Client: The target is the cancer-related nucleoside-triphosphatase homolog-like protein from Tribolium castaneum.

Target sequence: MKNIILQGLPGVGKTTLTKKIANKLKDLAVDVTGFYTEELRENNYRIGFDVVTLDNKRGILARKTNAGDNSKYKVGNYSVHIEEFEKLVLPIFDNVKSIIIIDEIGKMEMFSKTFQANVERVITDKSIRVVATQHQSFNYRERGKQGQVT

Starting minibinder: MAKLDPDPKSGISREDFEILLQIPEPALEVFGLSPDENRDRIVELLRKLFRSEEGEERTVRFERDDGGVLVITGTQEIIRIEFRVKKRKRKRR

Folding the sequences together gives this model.
């Protein structure tokens, strides 16, 4: 069984590609769940990121950090809303029947240890096919056969 | 469509093969290449991956005239699709 990892995507291209893939899979009547990430911009300035589930629920992944903000979940100039992210996406992992779309496996999302554990579980589950986008600085490890090697 | 059928010896179902095609072809579209003109290379990559030994890696590259590169690399477990910009290494000492 094959998992698909999308890396090195141009700026807006990763979300576009993820949506195209999801739509094609739905046209085949394959059971598909998951989420994708959208940039939020105001006047050409990126102010954050939202998570959007395939059933169109939306929540905050990250927003620009305000001066004086001491949040411990930060990537660059963004504070990660990890609890809102978890509330939205963790239930998806409980209902995967065939294919899960994960846009993105990245630094912000990996602040959630529970999310990380669920990603590792579905990647190693032979009954599930994962289609994920990944930031190049992240390397996840396959559990099971190779747990000690990496 | 002429070559949607997988190699019978590969051990993959037609349905699984059709699902796996839905990922590389949109990548070609986003990259700016015709999926129809490049389908045979994707099909051949998928066939080789299903005949491969565990851990064996296969790669196909698509290049645009502007220096953009689409690289599809796979094993039996993972297919990676990467968008790159080709950079020539300048001669240095």
């Amino acid at each position: 069984m094959k998992n698909i990892i999308l890396q090195g995507l141009p700026g807006v291209g990763k979300t576009t590609l993820t949506k195209k893939i999801a739509n094609k899979l739905k046209d085949l009547a394959v059971d598909v769940t998951g989420f994708y990430t959208e940039e939020l911009r105001e006047n050409n300035y990126r102010i954050g990121f939202d998570v959007v589930t395939l059933d169109n629920k939306r929540g905050i992944l990250a927003r620009k950090t305000n001066a004086g903000d001491n949040s411990k979940y930060k990537v660059g100039n963004y504070s990660v809303h990890i609890e809102e992210f978890e509330k939205l996406v963790l239930p998806i992992f409980d209902n995967v029947k065939s294919i899960i779309i994960i846009d993105e496996i990245g630094k912000m999302e990996m602040f959630s240890k529970t999310f990380q554990a669920n990603v590792e579980r579905v990647i190693t589950d032979k009954s599930i096919r994962v289609v994920a986008t990944q930031h190049q600085s992240f390397n996840y490890r396959e559990r099971g056969k190779q747990g000690q090697v990496t | 469509m002429a070559k949607l059928d997988p190699d019978p010896k590969s051990g993959i179902s037609r349905e699984d093969f059709e699902i796996l095609l839905q990922i590389p072809e949109p990548a070609l579209e986003v990259f700016g290449l015709s999926p129809d003109e490049n389908r045979d290379r994707i099909v051949e990559l998928l066939r080789k991956l299903f005949r491969s030994e565990e851990g064996e890696e296969r790669t196909v590259r698509f290049e645009r005239d502007d220096g953009g590169v689409l690289v599809i690399t796979g094993t039996q477990e993972i297919i990676r699709i990467e968008f790159r910009v080709k950079k020539r290494k300048r001669k240095r000492r």

All structures and binding effects here come from computation, with nothing measured.

What happens with alanine in place of the binder's Glu54?

Consultant: Predicted affinity is essentially unchanged. This loop position makes no lasting contact with the target as either residue, so its charge seems to matter little. The starting design remains the running best.

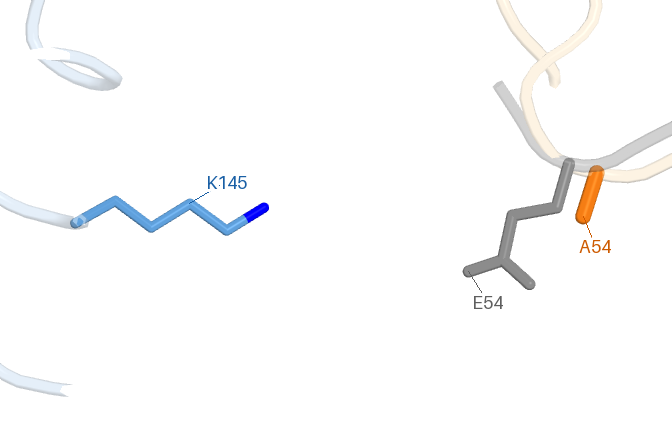
Alanine in place of Glu54 near target Lys145, with the old side chain gray, the new one orange and target residues blue. In every panel, a dashed line is a polar contact in that particular model; the description keeps to bonds found in a majority of the models.

Client: How about leucine in place of Asp16, with methionine in place of Ile79?

Consultant: The pair is expected to reduce affinity. In the binder's first helix, Asp16 forms a salt bridge with target Arg129, which leucine gives up for contact with target Ile4. In the third strand, Met79 keeps the backbone hydrogen bonds to target Asn3 and Ile5 but leaves target Lys2. The whole binder also shifts, and either mutation could be responsible.

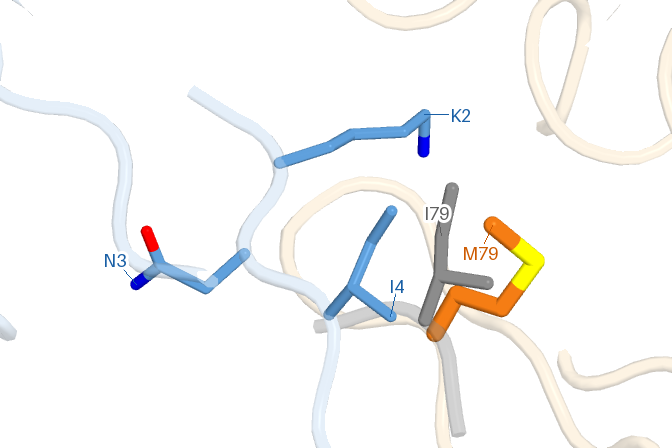
Methionine in place of Ile79, beside target Lys2, Asn3 and Ile4.

Client: And phenylalanine in place of Leu21, plus methionine in place of Phe83?

Consultant: There is no clear predicted change. Binder position 21, in the first helix, has no steady target contact either way. Phe83, in the third strand, lies against target Leu9 and Leu17 and makes a backbone hydrogen bond to target Gln7. Methionine retains only Leu9, which suggests that another hydrophobic side chain can serve here.

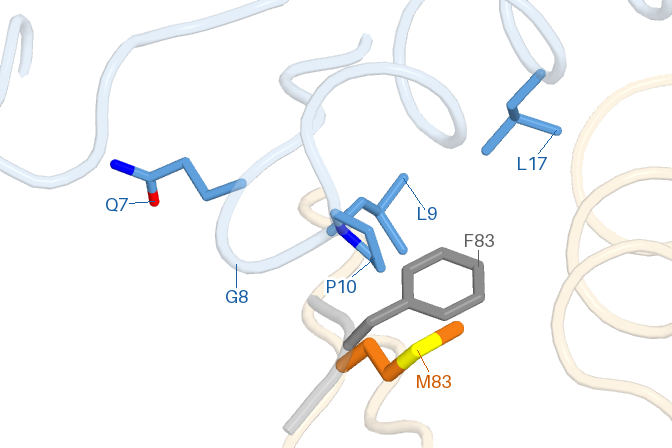
Methionine in place of Phe83, with target Gln7, Leu9 and Leu17.

Client: What about aspartate in place of Glu82 and isoleucine in place of Phe83?

Consultant: Predicted affinity stays about level. Either acid at binder position 82 only grazes target Gln7. Ile83 keeps the backbone bond to Gln7 and the hydrophobic contact with target Leu9, although it falls short of Leu17.

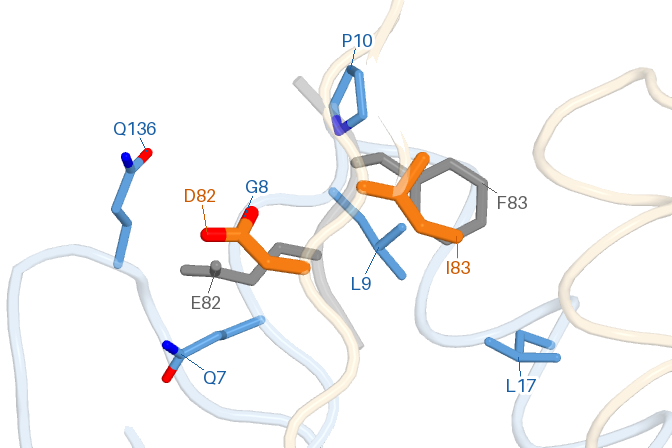
Aspartate in place of Glu82 and isoleucine in place of Phe83, near target Gln7, Leu9 and Leu17.

Client: Suppose the mutant has serine in place of Ala27 and isoleucine in place of Leu49?

Consultant: That gives a predicted loss. Ala27, in the first helix, sits against target Leu17, whereas serine hardly meets it. Ile49, in the second helix, brushes target Lys2, where leucine had no steady partner. A hydroxyl may be unwelcome beside the nonpolar Leu17, but the two effects cannot be separated.

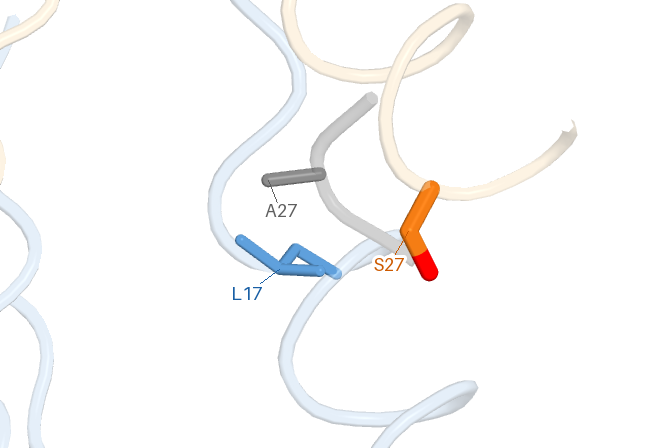
Serine in place of Ala27, next to target Leu17.

Client: What comes of lysine in place of Arg80 with alanine in place of Glu82?

Consultant: Affinity is expected to hold roughly steady. Lys80, in the third strand, hydrogen-bonds to target Gln7, which arginine only skimmed, and Ala82 stays as peripheral as glutamate. Binder Ile79 and Phe83 lose contact with target Ile4 and Leu9, respectively, perhaps offsetting the new bond.

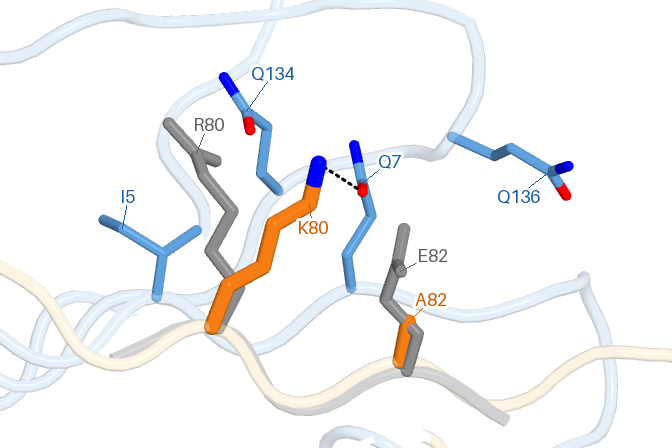
Lysine in place of Arg80 and alanine in place of Glu82, with target Ile5, Gln7 and Gln134.

Client: And alanine in place of Ile79?

Consultant: This is expected to reduce affinity. The backbone bonds to target Asn3 and Ile5 survive, but the small side chain trades target Lys2 and Ile4 for Met1. Binder Leu20 also loses target Lys2 and Arg129. I infer that strand pairing benefits from a well-fitting hydrophobic side chain beside it.

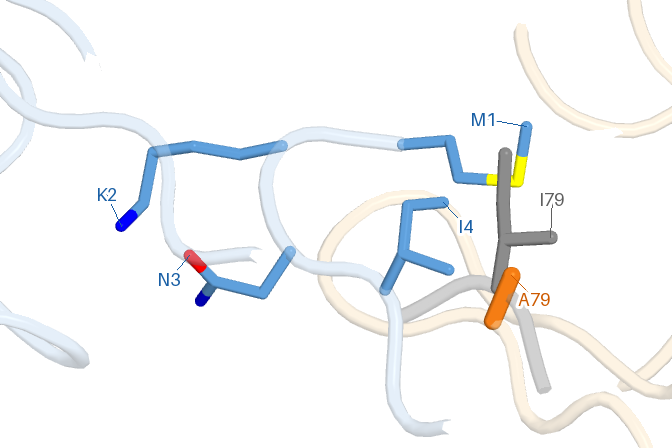
Alanine in place of Ile79, alongside target Met1 through Ile4.

Client: What does glutamate in place of Asp16 do?

Consultant: It brings a predicted gain and becomes the running best. The salt bridge with target Arg129 persists, and the longer side chain now also rests against that arginine. Elsewhere, binder Leu49, Gln76 and Ile79 engage target Met1, so the benefit may not be purely local.

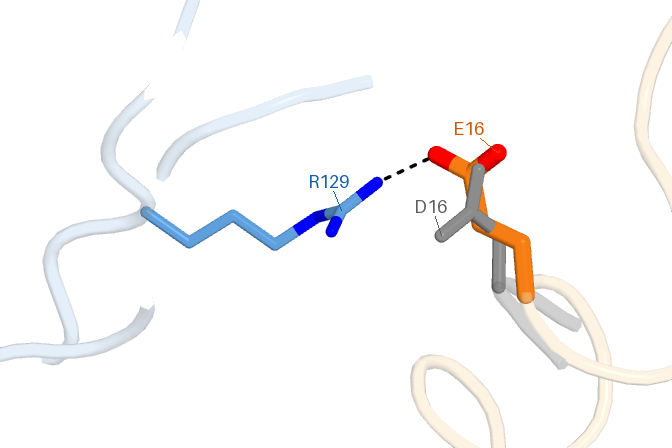
Glutamate in place of Asp16, with target Arg129.

Client: With Glu16 carried forward, how does threonine in place of Ile78 fare?

Consultant: The result is a predicted loss. Ile78, in the third strand, covers target Asn3 and Ile5. Threonine keeps Asn3 and meets target Glu142 but lets go of Ile5. Being smaller and more polar, it probably makes a poorer partner for that hydrophobic residue.

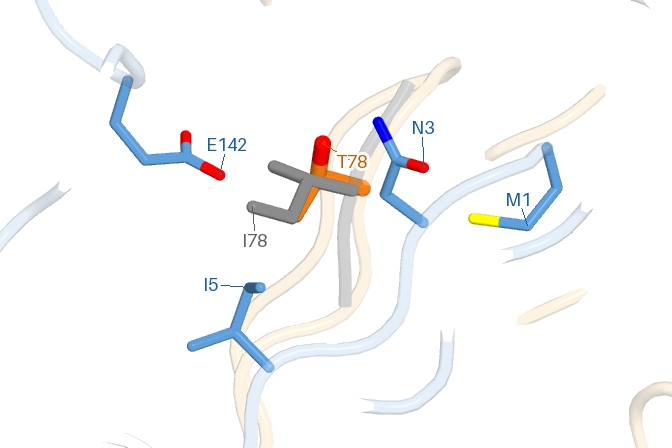
Threonine in place of Ile78, among target Asn3, Ile5 and Glu142.

Client: And glutamine in place of Leu49?

Consultant: That mutation is expected to reduce affinity. In the running best, Leu49 nestles against target Met1, while glutamine contacts target Lys2 instead. Binder Gln76 and Ile79 lose Met1 too, so leucine may help hold the target's N-terminus in position.

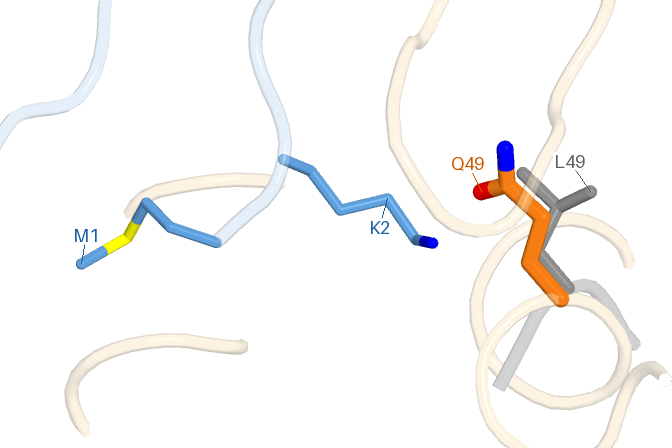
Glutamine in place of Leu49, near target Met1 and Lys2.

Client: What about lysine in place of Gln22 together with arginine in place of Glu82?

Consultant: Together they are expected to enhance affinity, and both enter the running best. Lys22, in the first helix, keeps target Leu28 but leaves target Lys24, which now forms a salt bridge with binder Glu25. Binder Ile23 also gains target Leu25. Arg82 lies against target Gln7, as glutamate did. The helix may be better seated, though neither mutation can take the credit alone.

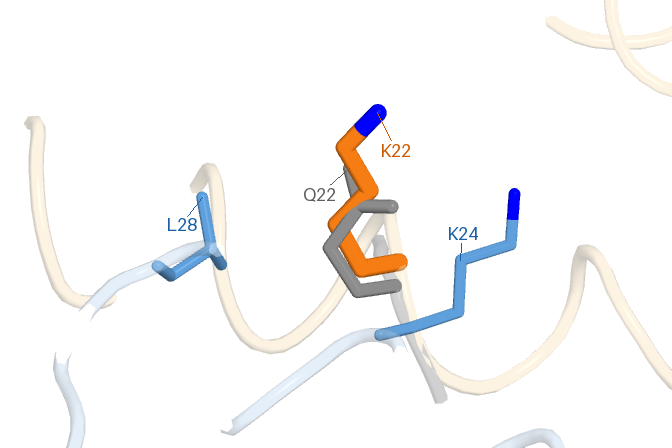
Lysine in place of Gln22, with target Lys24 and Leu28.

Client: How does asparagine in place of Glu77, with glutamine in place of Phe83, compare?

Consultant: It produces a large predicted loss. Asn77, in the loop before the third strand, keeps its backbone bond to target Asn3 and adds one to Lys2. Gln83, however, gives up the backbone bond to target Gln7 and close contact with Gly8, Leu9 and Leu17. Since mutants with methionine or isoleucine here held level, polarity at position 83 is the likelier cause, though it is not isolated.

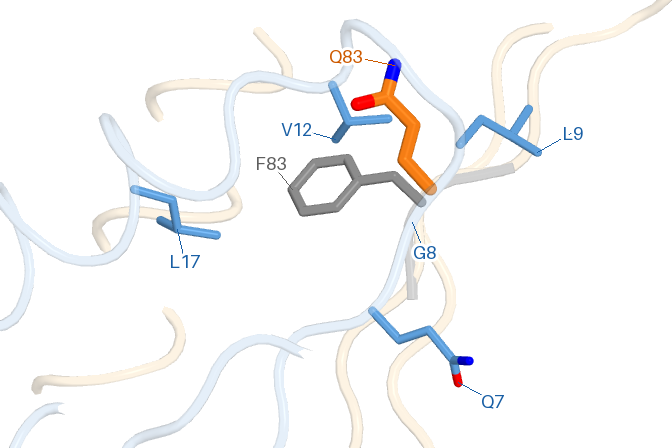
Glutamine in place of Phe83, near target Gln7, Gly8, Leu9 and Leu17.

Client: And aspartate in place of Glu16, plus tyrosine in place of Arg80?

Consultant: This mutant shows a predicted gain and becomes the running best. In the preceding running best, Glu16 has only faint contact with target Arg129, and aspartate restores the salt bridge. Tyr80 exchanges arginine's hydrogen bonds to target Gln134 and the Tyr140 backbone for contact with target Ile5, a plausible partner for an aromatic ring. Binder Arg82 also hydrogen-bonds to target Gln7. Either mutation, or both, may contribute.

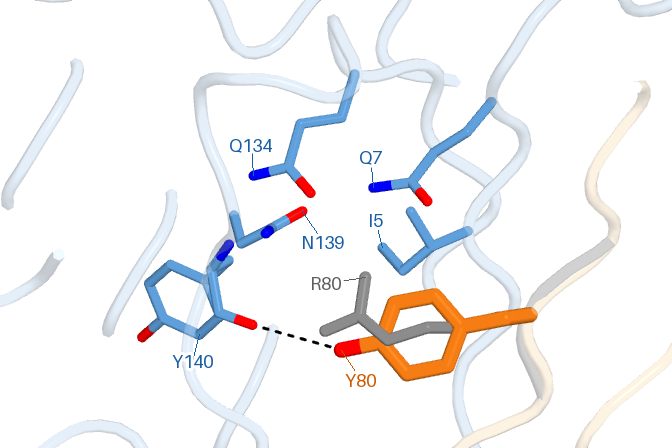
Tyrosine in place of Arg80, with target Ile5, Gln7, Gln134 and Tyr140.

Client: What follows from tyrosine in place of Pro26?

Consultant: It is expected to reduce affinity. Pro26, in the first helix, fits against target Lys20, Ile21 and Lys24. Tyrosine loses Ile21, and the binder shifts, pulling its Ile19 and Leu20 off target Arg129. The ring may be too bulky for this spot.

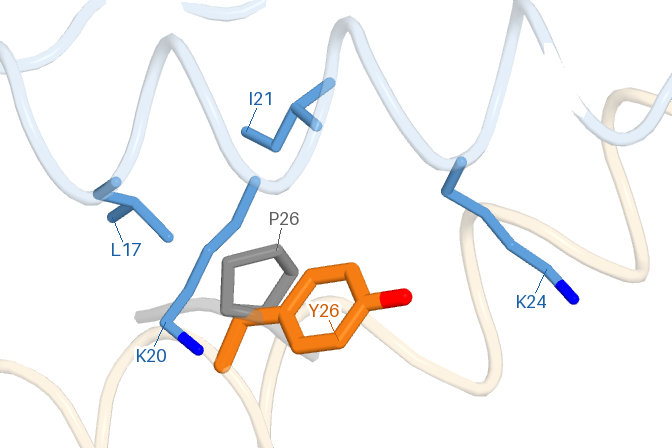
Tyrosine in place of Pro26, beside target Lys20, Ile21 and Lys24.

Client: And threonine in place of Ile78 with arginine in place of Lys89?

Consultant: That is a predicted loss. Binder position 89, in a loop, has no steady target contact with either side chain. Thr78 again loses target Ile5, as it did alone, making it the probable cause.

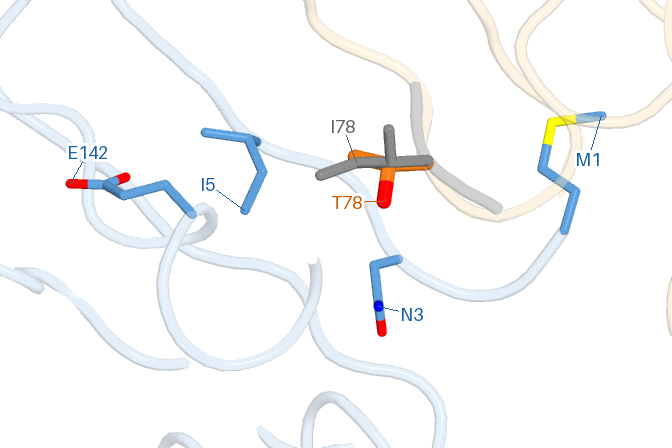
Threonine in place of Ile78, with target Asn3, Ile5 and Glu142.

Client: Which design is best overall?

Consultant: The one with lysine in place of Gln22, tyrosine in place of Arg80 and arginine in place of Glu82, with Asp16 back as it began. It shows a large predicted gain over the start, and its interface is modelled with confidence.

Its sequence is: MAKLDPDPKSGISREDFEILLKIPEPALEVFGLSPDENRDRIVELLRKLFRSEEGEERTVRFERDDGGVLVITGTQEIIYIRFRVKKRKRKRR

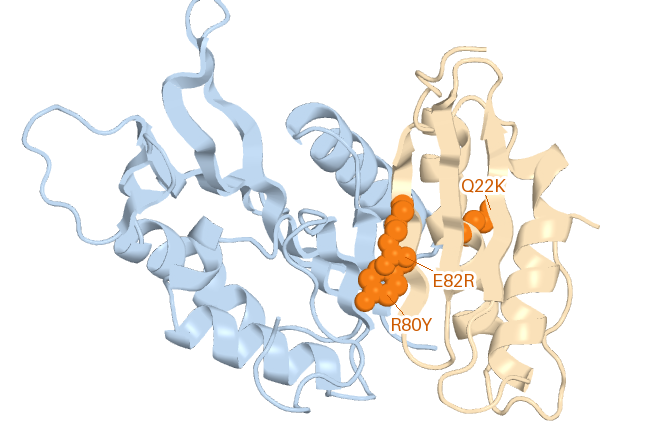
The final complex, with the target pale blue, the binder pale orange and side chains that differ from the start as orange spheres.

Client: So what does this target want from a binder?

Consultant: The predictions favor a strand and a helix working together. The binder's residues 76 to 83 make backbone bonds along target Met1 to Gln7. Hydrophobic side chains accompany them: Ile78 and Tyr80 over target Ile5, Ile79 by Met1, Ile81 against Ile4 and Leu6, and Phe83 by Leu9 and Leu17. Methionine or isoleucine appears tolerable at 83. From the second helix, Leu49 and Phe50 help enclose target Met1.

In the first helix, the predictions favor an acid at 16 for target Arg129, with the preferred length apparently depending on the rest of the design. Binder Ile19, Leu20 and Ile23 supply nonpolar contact, while compact Pro26 and Ala27 fit against target Ile21 and Leu17, respectively. Lys22 and Arg82 are favored as a pair, with binder Glu25 bridging to target Lys24.

They disfavor polar replacements at 49 and 78, alanine at 79 and a bulky ring at 26. On the less certain evidence of paired mutations, they also argue against serine at 27, methionine at 79, removing the acid at 16 and, especially, glutamine at 83.